A nanobody against ribosomal protein uL30

The target was uL30, a protein of the large ribosomal subunit. Its site comprised a helical stretch, a neighbouring strand and several loops, with hydrophobic side chains lying among charged ones. All structures and binding outcomes described here were computed predictions, not measurements.

Target sequence: MEGVEEKKKEVPAVPETLKKKRRNFAELKIKRLRKKFAQKMLRKARRKLIYEKAKHYHKEYRQMYRTEIRMARMARKAGNFYVPAEPKLAFVIRIRGINGVSPKVRKVLQLLRLRQIFNGTFVKLNKASINMLRIVEPYIAWGYPNLKSVNELIYKRGYGKINKKRIALTDNALIARSLGKYGIICMEDLIHEIYTVGKRFKEANNFLWPFKLSSPRGGMKKKTTHFVEGGDAGNREDQINRLIRRMN

Starting nanobody: QVQLVESGGGLVQPGGSLRLSCAASGFTLSLNTLGWFRQDPGKEREFVAALAFADGSTAYADSVKGRFTISRDNAKNTLYLQMNNPKPEDTAVYYCARSRSLRVYYSPGEYDYWGQGTQVTVSS

Predicted structure:
């Protein structure tokens, strides 16, 4: 009878099975917590990097402004005529619709990605793009956007081309996935690349969906006449920033 | 600040020559058009010649075509009007003007900045 009582040993399968489930759950919990902590640290490091980039850009923008003012003052004191640096960046707004547009003008507007009235795009100024602007000049209002205008356009109306879709730029991750290979990981990097016309301007600008602006508050005077004659067409230089404010 | 300063005016005899200069400052010439206009007292300003800096295209009034030549010196930021074989009817105050357009326009209304002018007198 003693050997039979020894056979009534507790069955280890039931307690062992429960112990195994508890270990697996604990291991999964620890793995989940480690992943959560790693992601938290990555997010924290990314936020710090973005903050330092923005701080650096602010100093850069301030220095650019101070240098321009200093150079203008030095030239004037030396009795020389001041000539500002050639603009590198334009913002171009389509102000005339599709009726009566010649094939040549239509093709250039398409190349500028101005397919609808009140679409707006940034353009790097060079010989080729200036020739395009000349062809379409009666159909556009354009000029030299300042930092405030670039910033406000991208923050308020900035959309990216992501998987062939128009996606609002609500999260820096959207920018980083598409442009991270060029060192553009946040909104501030994107604004800087556009404003300064950097090495990756083409890639950054192609990522940006053409801006869809509202009709200008206070209306347009005459769409078919050049700005100098009291119309709205043509180069407005720095006054494009007033028009942007009315349409953004 | 945009400034246009004309120089080189004066008295010239018919068949002679005179060269007007327009020194520009405060804007980028490469994206603008500079033009020469002239005005008799009591009359409207008349187009003489213009140069669009973006593509180098020029235009001349029919009355000066073949006699006047417009040119530029980018290093000096200066526009020139070479007046060859001037006639008494070319006597006027000559103005340099700037347009923000990439194209040449003939109407004075397309020009937003004007110099003070320089007198050219062709003796008869």
């Amino acid at each position: 009878m003693e050997g039979v009582e020894e056979k009534k040993k507790e069955v280890p399968a039931v307690p062992e099975t429960l112990k195994k489930k508890r270990r697996n759950f604990a291991e999964l919990k620890i793995k989940r917590l480690r992943k959560k902590f790693a992601q938290k640290m990555l997010r924290k490091a990314r936020r710090k990097l973005i903050y330092e980039k923005a701080k650096h850009y602010h100093k850069e923008y301030r220095q650019m402004y101070r240098t321009e003012i200093r150079m203008a003052r030095m030239a004037r004191k030396a009795g020389n005529f001041y000539v500002p640096a050639e603009p590198k960046l334009a913002f171009v707004i389509r102000i005339r619709g599709i009726n009566g547009v010649s094939p040549k003008v239509r093709k250039v507007l398409q190349l500028l990605r101005l397919r609808q009235i009140f679409n707006g795009t940034f353009v790097k100024l060079n010989k080729a793009s200036i020739n395009m602007l000349r062809i379409v000049e009666p159909y556009i209002a354009w000029g030299y956007p300042n930092l405030k205008s670039v910033n406000e356009l991208i923050y308020k109306r900035g959309y990216g081309k992501i998987n062939k879709k128009r996606i609002a730029l609500t999260d820096n991750a959207l920018i980083a996935r598409s442009l991270g290979k060029y060192g553009i990981i946040c909104m501030e990097d994107l604004i800087h690349e556009i404003y300064t016309v950097g090495k990756r301007f083409k890639e950054a600008n192609n990522f940006l969906w053409p801006f869809k602006l509202s009709s200008p508050r206070g209306g347009m005077k005459k769409k078919t006449t050049h700005f100098v004659e009291g119309g709205d067409a043509g180069n407005r230089e720095d006054q494009i920033n007033r028009l942007i404010r009315r349409m953004n | 600040q945009v400034q246009l300063v004309e120089s080189g005016g004066g008295l010239v005899q018919p068949g002679g020559s005179l060269r007007l200069s327009c020194a520009a400052s405060g804007f980028t010439l490469s994206l603008n058009t500079l033009g020469w206009f002239r005005q008799d007292p009591g009359k409207e300003r008349e187009f003489v010649a213009a140069l669009a800096f973006a593509d180098g295209s020029t235009a001349y009034a029919d009355s000066v075509k073949g006699r006047f030549t417009i040119s530029r010196d980018n290093a000096k930021n200066t526009l020139y009007l070479q007046m060859n074989n001037p006639k008494p009817e070319d006597t006027a105050v000559y103005y340099c003007a700037r347009s923000r357009s990439l194209r040449v326009y003939y109407s004075p209304g397309e020009y937003d900045y004007w110099g003070q002018g320089t007198q050219v007198t062709v003796s008869s």

Residues were numbered sequentially along each chain, not by an antibody scheme. In the starting model, the nanobody's CDR1 loop lay along target residues Tyr82 to Pro87, CDR2 reached target Arg134, and CDR3 spanned the helix and the loop around target Glu229 and Glu237. Each round modified the running best and was compared with it.

In round 1, G26D and F27Y in CDR1 were predicted to be highly damaging. Binder Gly26 had formed a backbone hydrogen bond with target Tyr82, while Phe27 only grazed target Val83 and Pro84. The variant could not be placed reliably. Glycine may have allowed a backbone shape that aspartate disfavors, although the two effects were not separated.

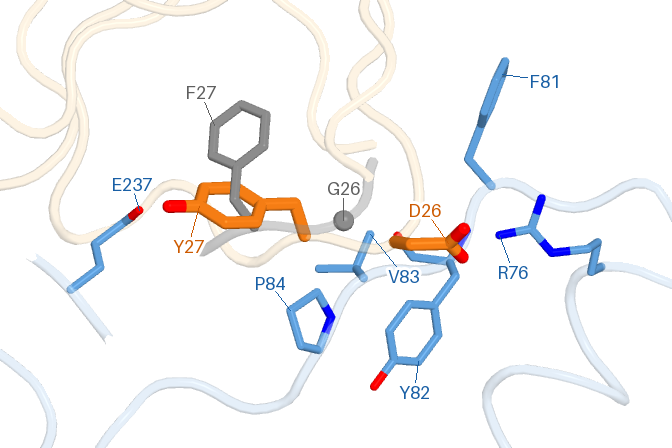
G26D and F27Y overlaid on the earlier pose near target Tyr82, Val83 and Pro84, with old side chains gray, new ones orange and target residues blue. Only one of the repeated predictions is pictured each time, with dashes for its possible hydrogen bonds; some don't hold up in repeat predictions, and the text doesn't count them.

The round 2 variant, S30T with R100K, was predicted to bind far worse. In CDR1, Ser30 had hydrogen-bonded to target Glu86; in CDR3, Arg100 had rested against target Phe227, Asn235 and Glu237 and bonded to the Arg236 backbone. No dependable binding arrangement emerged. Lysine keeps the charge but lacks arginine's flat guanidinium group, which may have mattered here.

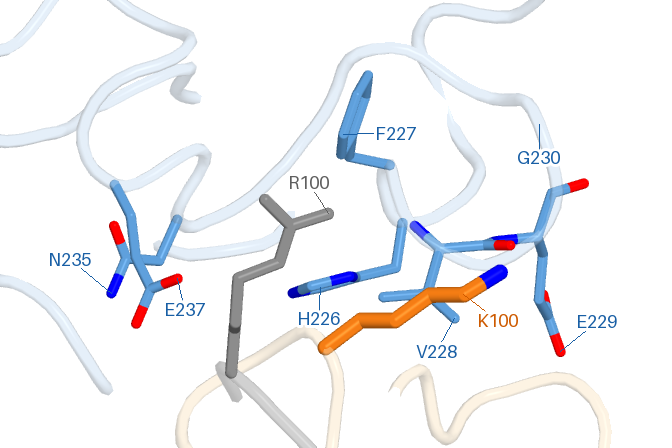
R100K overlaid on the earlier pose, near target Phe227, Asn235 and Glu237.

Round 3 combined R98Y and L102I in CDR3 and underperformed badly in silico. Binder Arg98 had formed a salt bridge with target Glu237, and Leu102 had nestled among target Ile130, Leu133, Arg134 and Trp142, its backbone bonding to Glu137. The new complex was uncertain; either lost charge or altered branching could have been responsible.

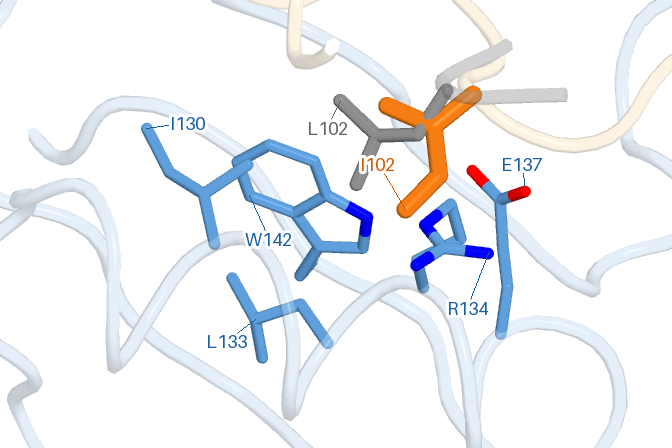
L102I overlaid on the earlier pose, among target Ile130, Leu133 and Trp142.

With Y105Q and S107R in round 4, the nanobody was predicted to bind better. In CDR3, Ser107 had scarcely reached target Glu229, whereas Arg107 formed a salt bridge with it. Tyr105 had brushed target Glu137 and His226, and Gln105 made no lasting contact. The new charge pair seemed the likelier cause, and both replacements entered the running best.

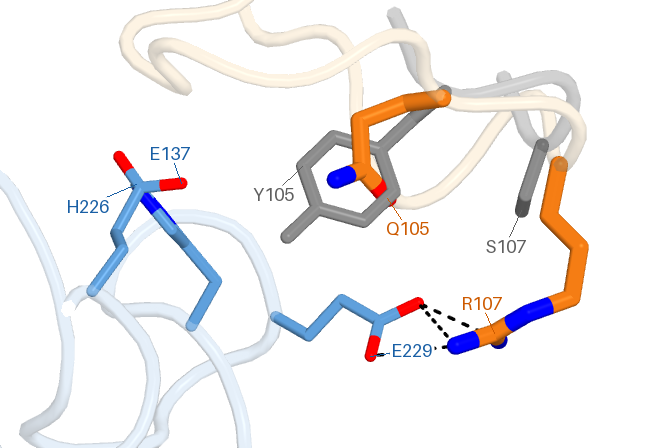
S107R and Y105Q with target Glu137, His226 and Glu229.

In round 5, G109A and E110S made binding much less likely, by the model. In CDR3, Gly109 had skimmed target Val228 and Glu229, while Glu110 lay against Glu229 despite their like charges. Removing that repulsion might have been expected to help, so the contacts did not explain the result, and the variant had no reliable placement.

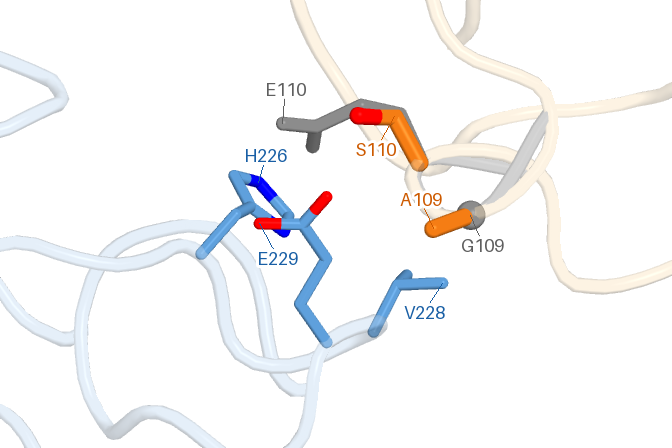
E110S and G109A overlaid on the earlier pose, near target Val228 and Glu229.

L102Y and E110K, in round 6, were predicted to be very harmful. The model gave no trustworthy new contacts. Lysine could in principle have complemented target Glu229, but tyrosine may have been too large and polar for the hydrophobic patch occupied by binder Leu102.

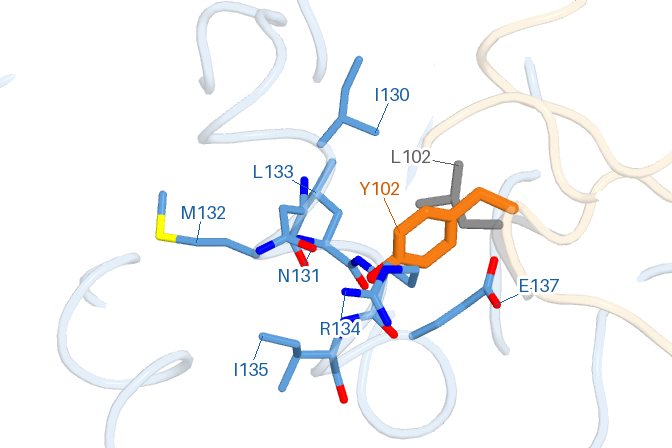
L102Y overlaid on the earlier pose, near target Ile130, Leu133 and Arg134.

Round 7 paired L102Y with G109F and was also predicted to bind far worse. Its orientation was again unresolved. The recurrence cast suspicion on the tyrosine, although phenylalanine also added bulk beside target Val228 and Glu229.

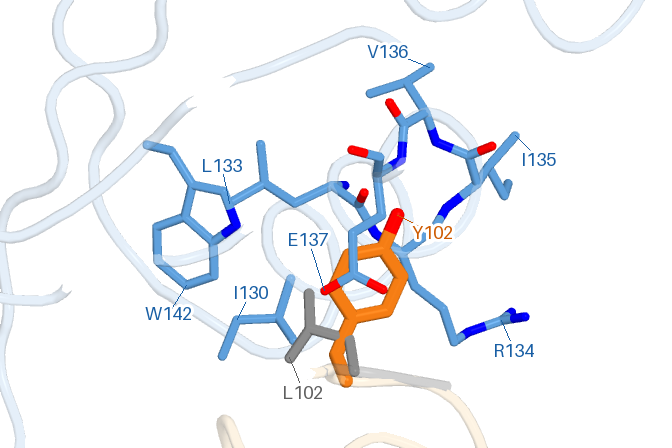
L102Y overlaid on the earlier pose, near target Arg134, Glu137 and Trp142.

In round 8, S30R with G56D outperformed the running best in silico. Binder Ser30, by then only in marginal contact with target Glu86, became an arginine that formed a salt bridge with it and lay against target Asn126 and Ile130. Position 56 in CDR2 made no stable contact before or after, suggesting that arginine's reach and charge supplied the gain. Framework Asn77 also came to rest on target Val83. Both replacements were kept.

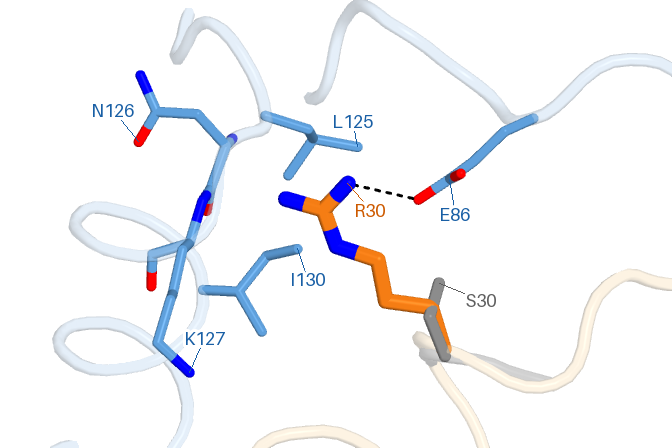
S30R with target Glu86, Asn126 and Ile130.

T28L and S101Y, in round 9, were predicted to be strongly damaging. In CDR1, Thr28 had touched target Val83 and Glu86, whereas leucine met Ala85 and Glu86. In CDR3, Ser101 had hydrogen-bonded to target Glu137; tyrosine instead leaned on target His226 and bonded to Glu229. Binder Arg103 gained packing against target Arg134, but the new contacts apparently did not compensate for those lost.

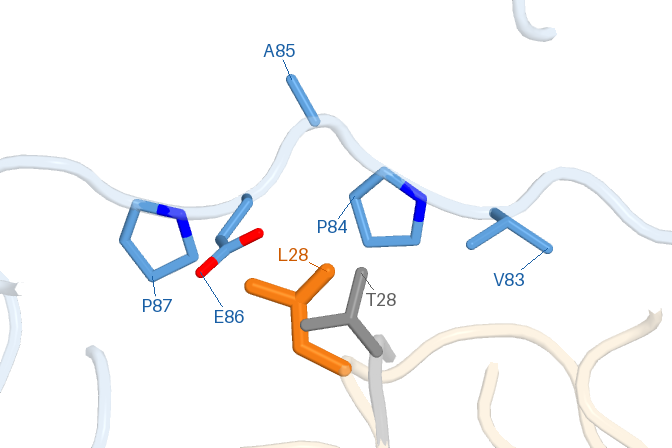
T28L with target Val83, Ala85 and Glu86.

Round 10 introduced T28P and Q105R, which left the nanobody far less likely to bind, by the model. No credible complex was obtained. Binder Gln105 had lacked a steady partner, so disturbance of the CDR1 contact with target Val83 and Glu86 by the rigid proline was one plausible cause.

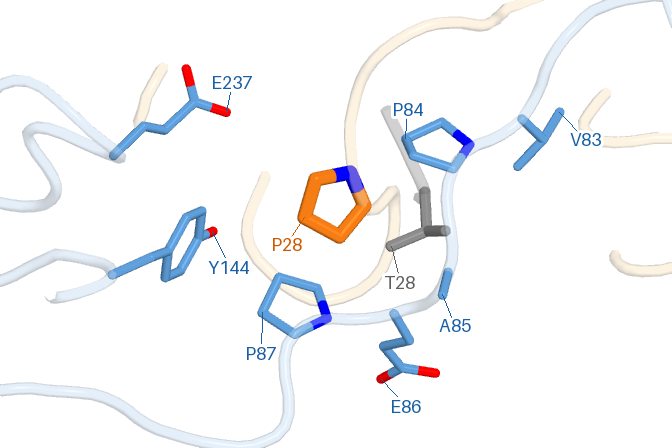
T28P overlaid on the earlier pose, near target Val83 and Glu86.

The round 11 pair, R103Y and G109S, greatly underperformed in silico. In CDR3, Arg103 had hydrogen-bonded to the backbone of target Arg134 and Ile135 and contacted Pro138. Tyrosine lay against Arg134 and Glu137 without those bonds, a loss that probably outweighed the new hydrogen bond from binder Ser109 to target Glu229.

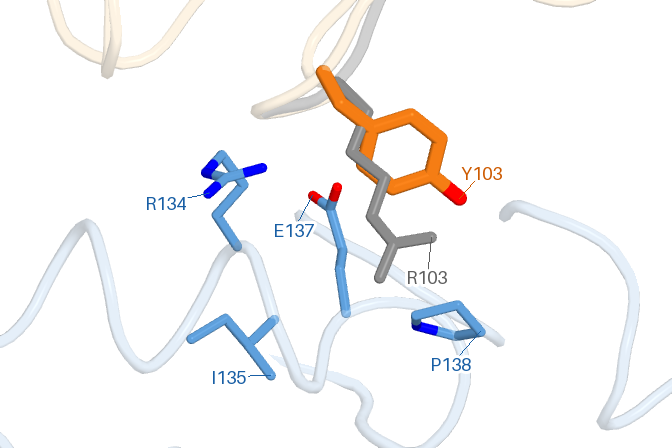
R103Y with target Arg134, Ile135, Glu137 and Pro138.

In round 12, the design carrying N32D and E110R was predicted to bind much worse. Its position on the target was indeterminate. Asn32 in CDR1 had lightly touched target Glu237, where aspartate might have been repelled, and a positive residue near target Glu229 brought no rescue.

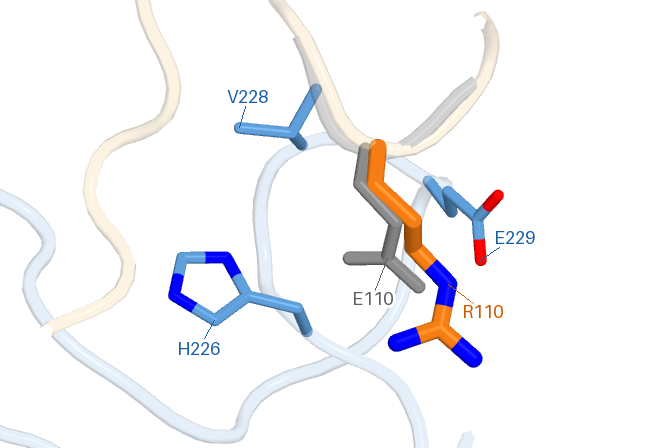
E110R overlaid on the earlier pose, near target His226, Val228 and Glu229.

F27E and L102M were predicted to be severely harmful in round 13. The resulting contacts could not be established. Flexible methionine may have fitted the patch around target Trp142 less snugly than leucine, while binder Phe27, which hardly met the target, may have supported the fold of CDR1.

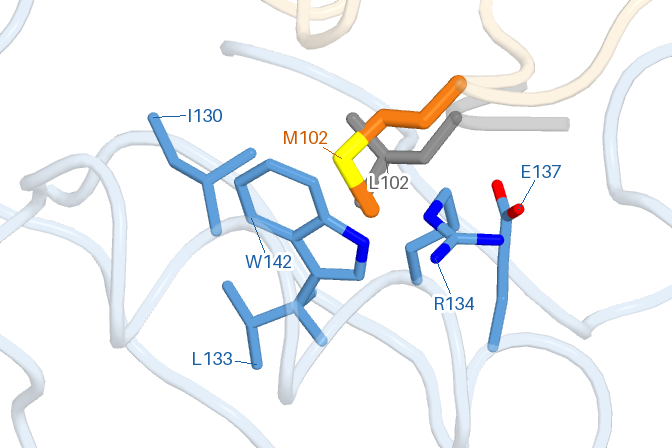
L102M with target Ile130, Leu133 and Trp142.

Round 14, R98H with E110R, underperformed by a wide margin in silico. The model settled on no clear arrangement. Histidine, shorter than arginine and mostly neutral, was unlikely to preserve the salt bridge to target Glu237, though the charge reversal at binder position 110 could also have contributed.

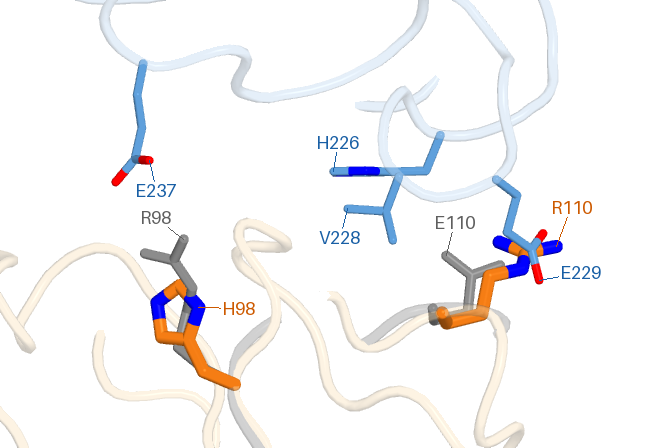
E110R and R98H overlaid on the earlier pose, near target Glu229 and Glu237.

In round 15, G109E and Y111F were predicted to be advantageous and were retained. Before and after, CDR3 position 109 only grazed target Val228 and Glu229, and position 111 only Val228. The contacts offered no explanation for the gain.

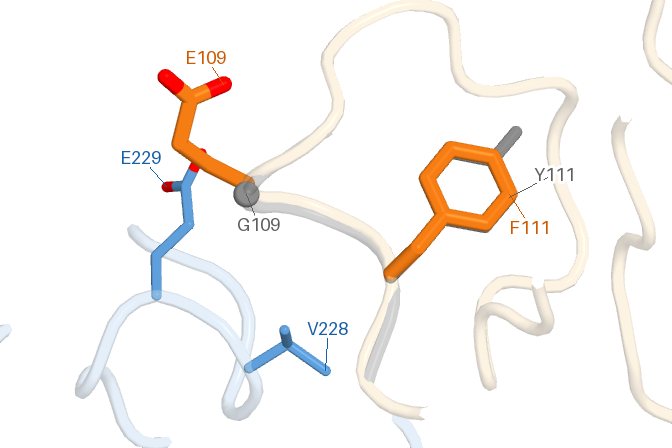
G109E and Y111F with target Val228 and Glu229.

The overall best design thus carried S30R, G56D, Y105Q, S107R, G109E and Y111F. It was predicted to bind far better than the starting nanobody, through a confidently modelled interface.

Final nanobody: QVQLVESGGGLVQPGGSLRLSCAASGFTLRLNTLGWFRQDPGKEREFVAALAFADDSTAYADSVKGRFTISRDNAKNTLYLQMNNPKPEDTAVYYCARSRSLRVQYRPEEFDYWGQGTQVTVSS

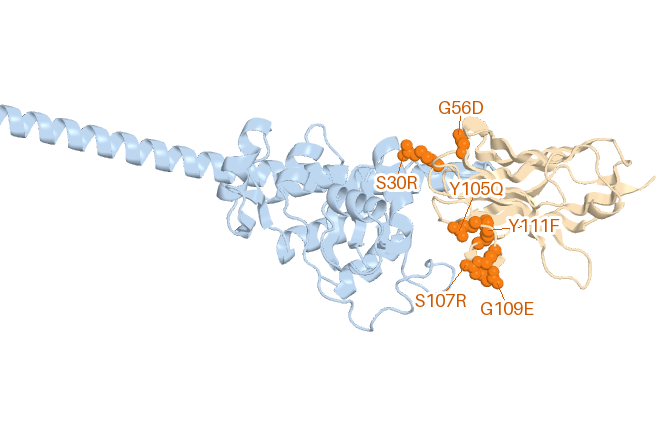
The final complex, with the target pale blue, the binder pale orange and side chains differing from the start as orange spheres.

Because replacements came in pairs, preferences at single positions remained inferences. The predictions favored a hydrophobic centre, with binder Leu31 and Leu102 against target Ile130 and Trp142, surrounded by complementary charges: arginines at binder positions 30, 98 and 107 facing target Glu86, Glu237 and Glu229, respectively, and binder Asp55 facing target Arg134. They also favored keeping the binder's Gly26 and Arg103 for hydrogen bonds to the target backbone, Arg100 for packing, and small polar side chains at positions 28 and 101. They disfavored every design that replaced binder Leu102, even conservatively, or removed Arg98, and every design that neutralized or reversed binder Glu110, however unfavorable its charge appeared beside target Glu229.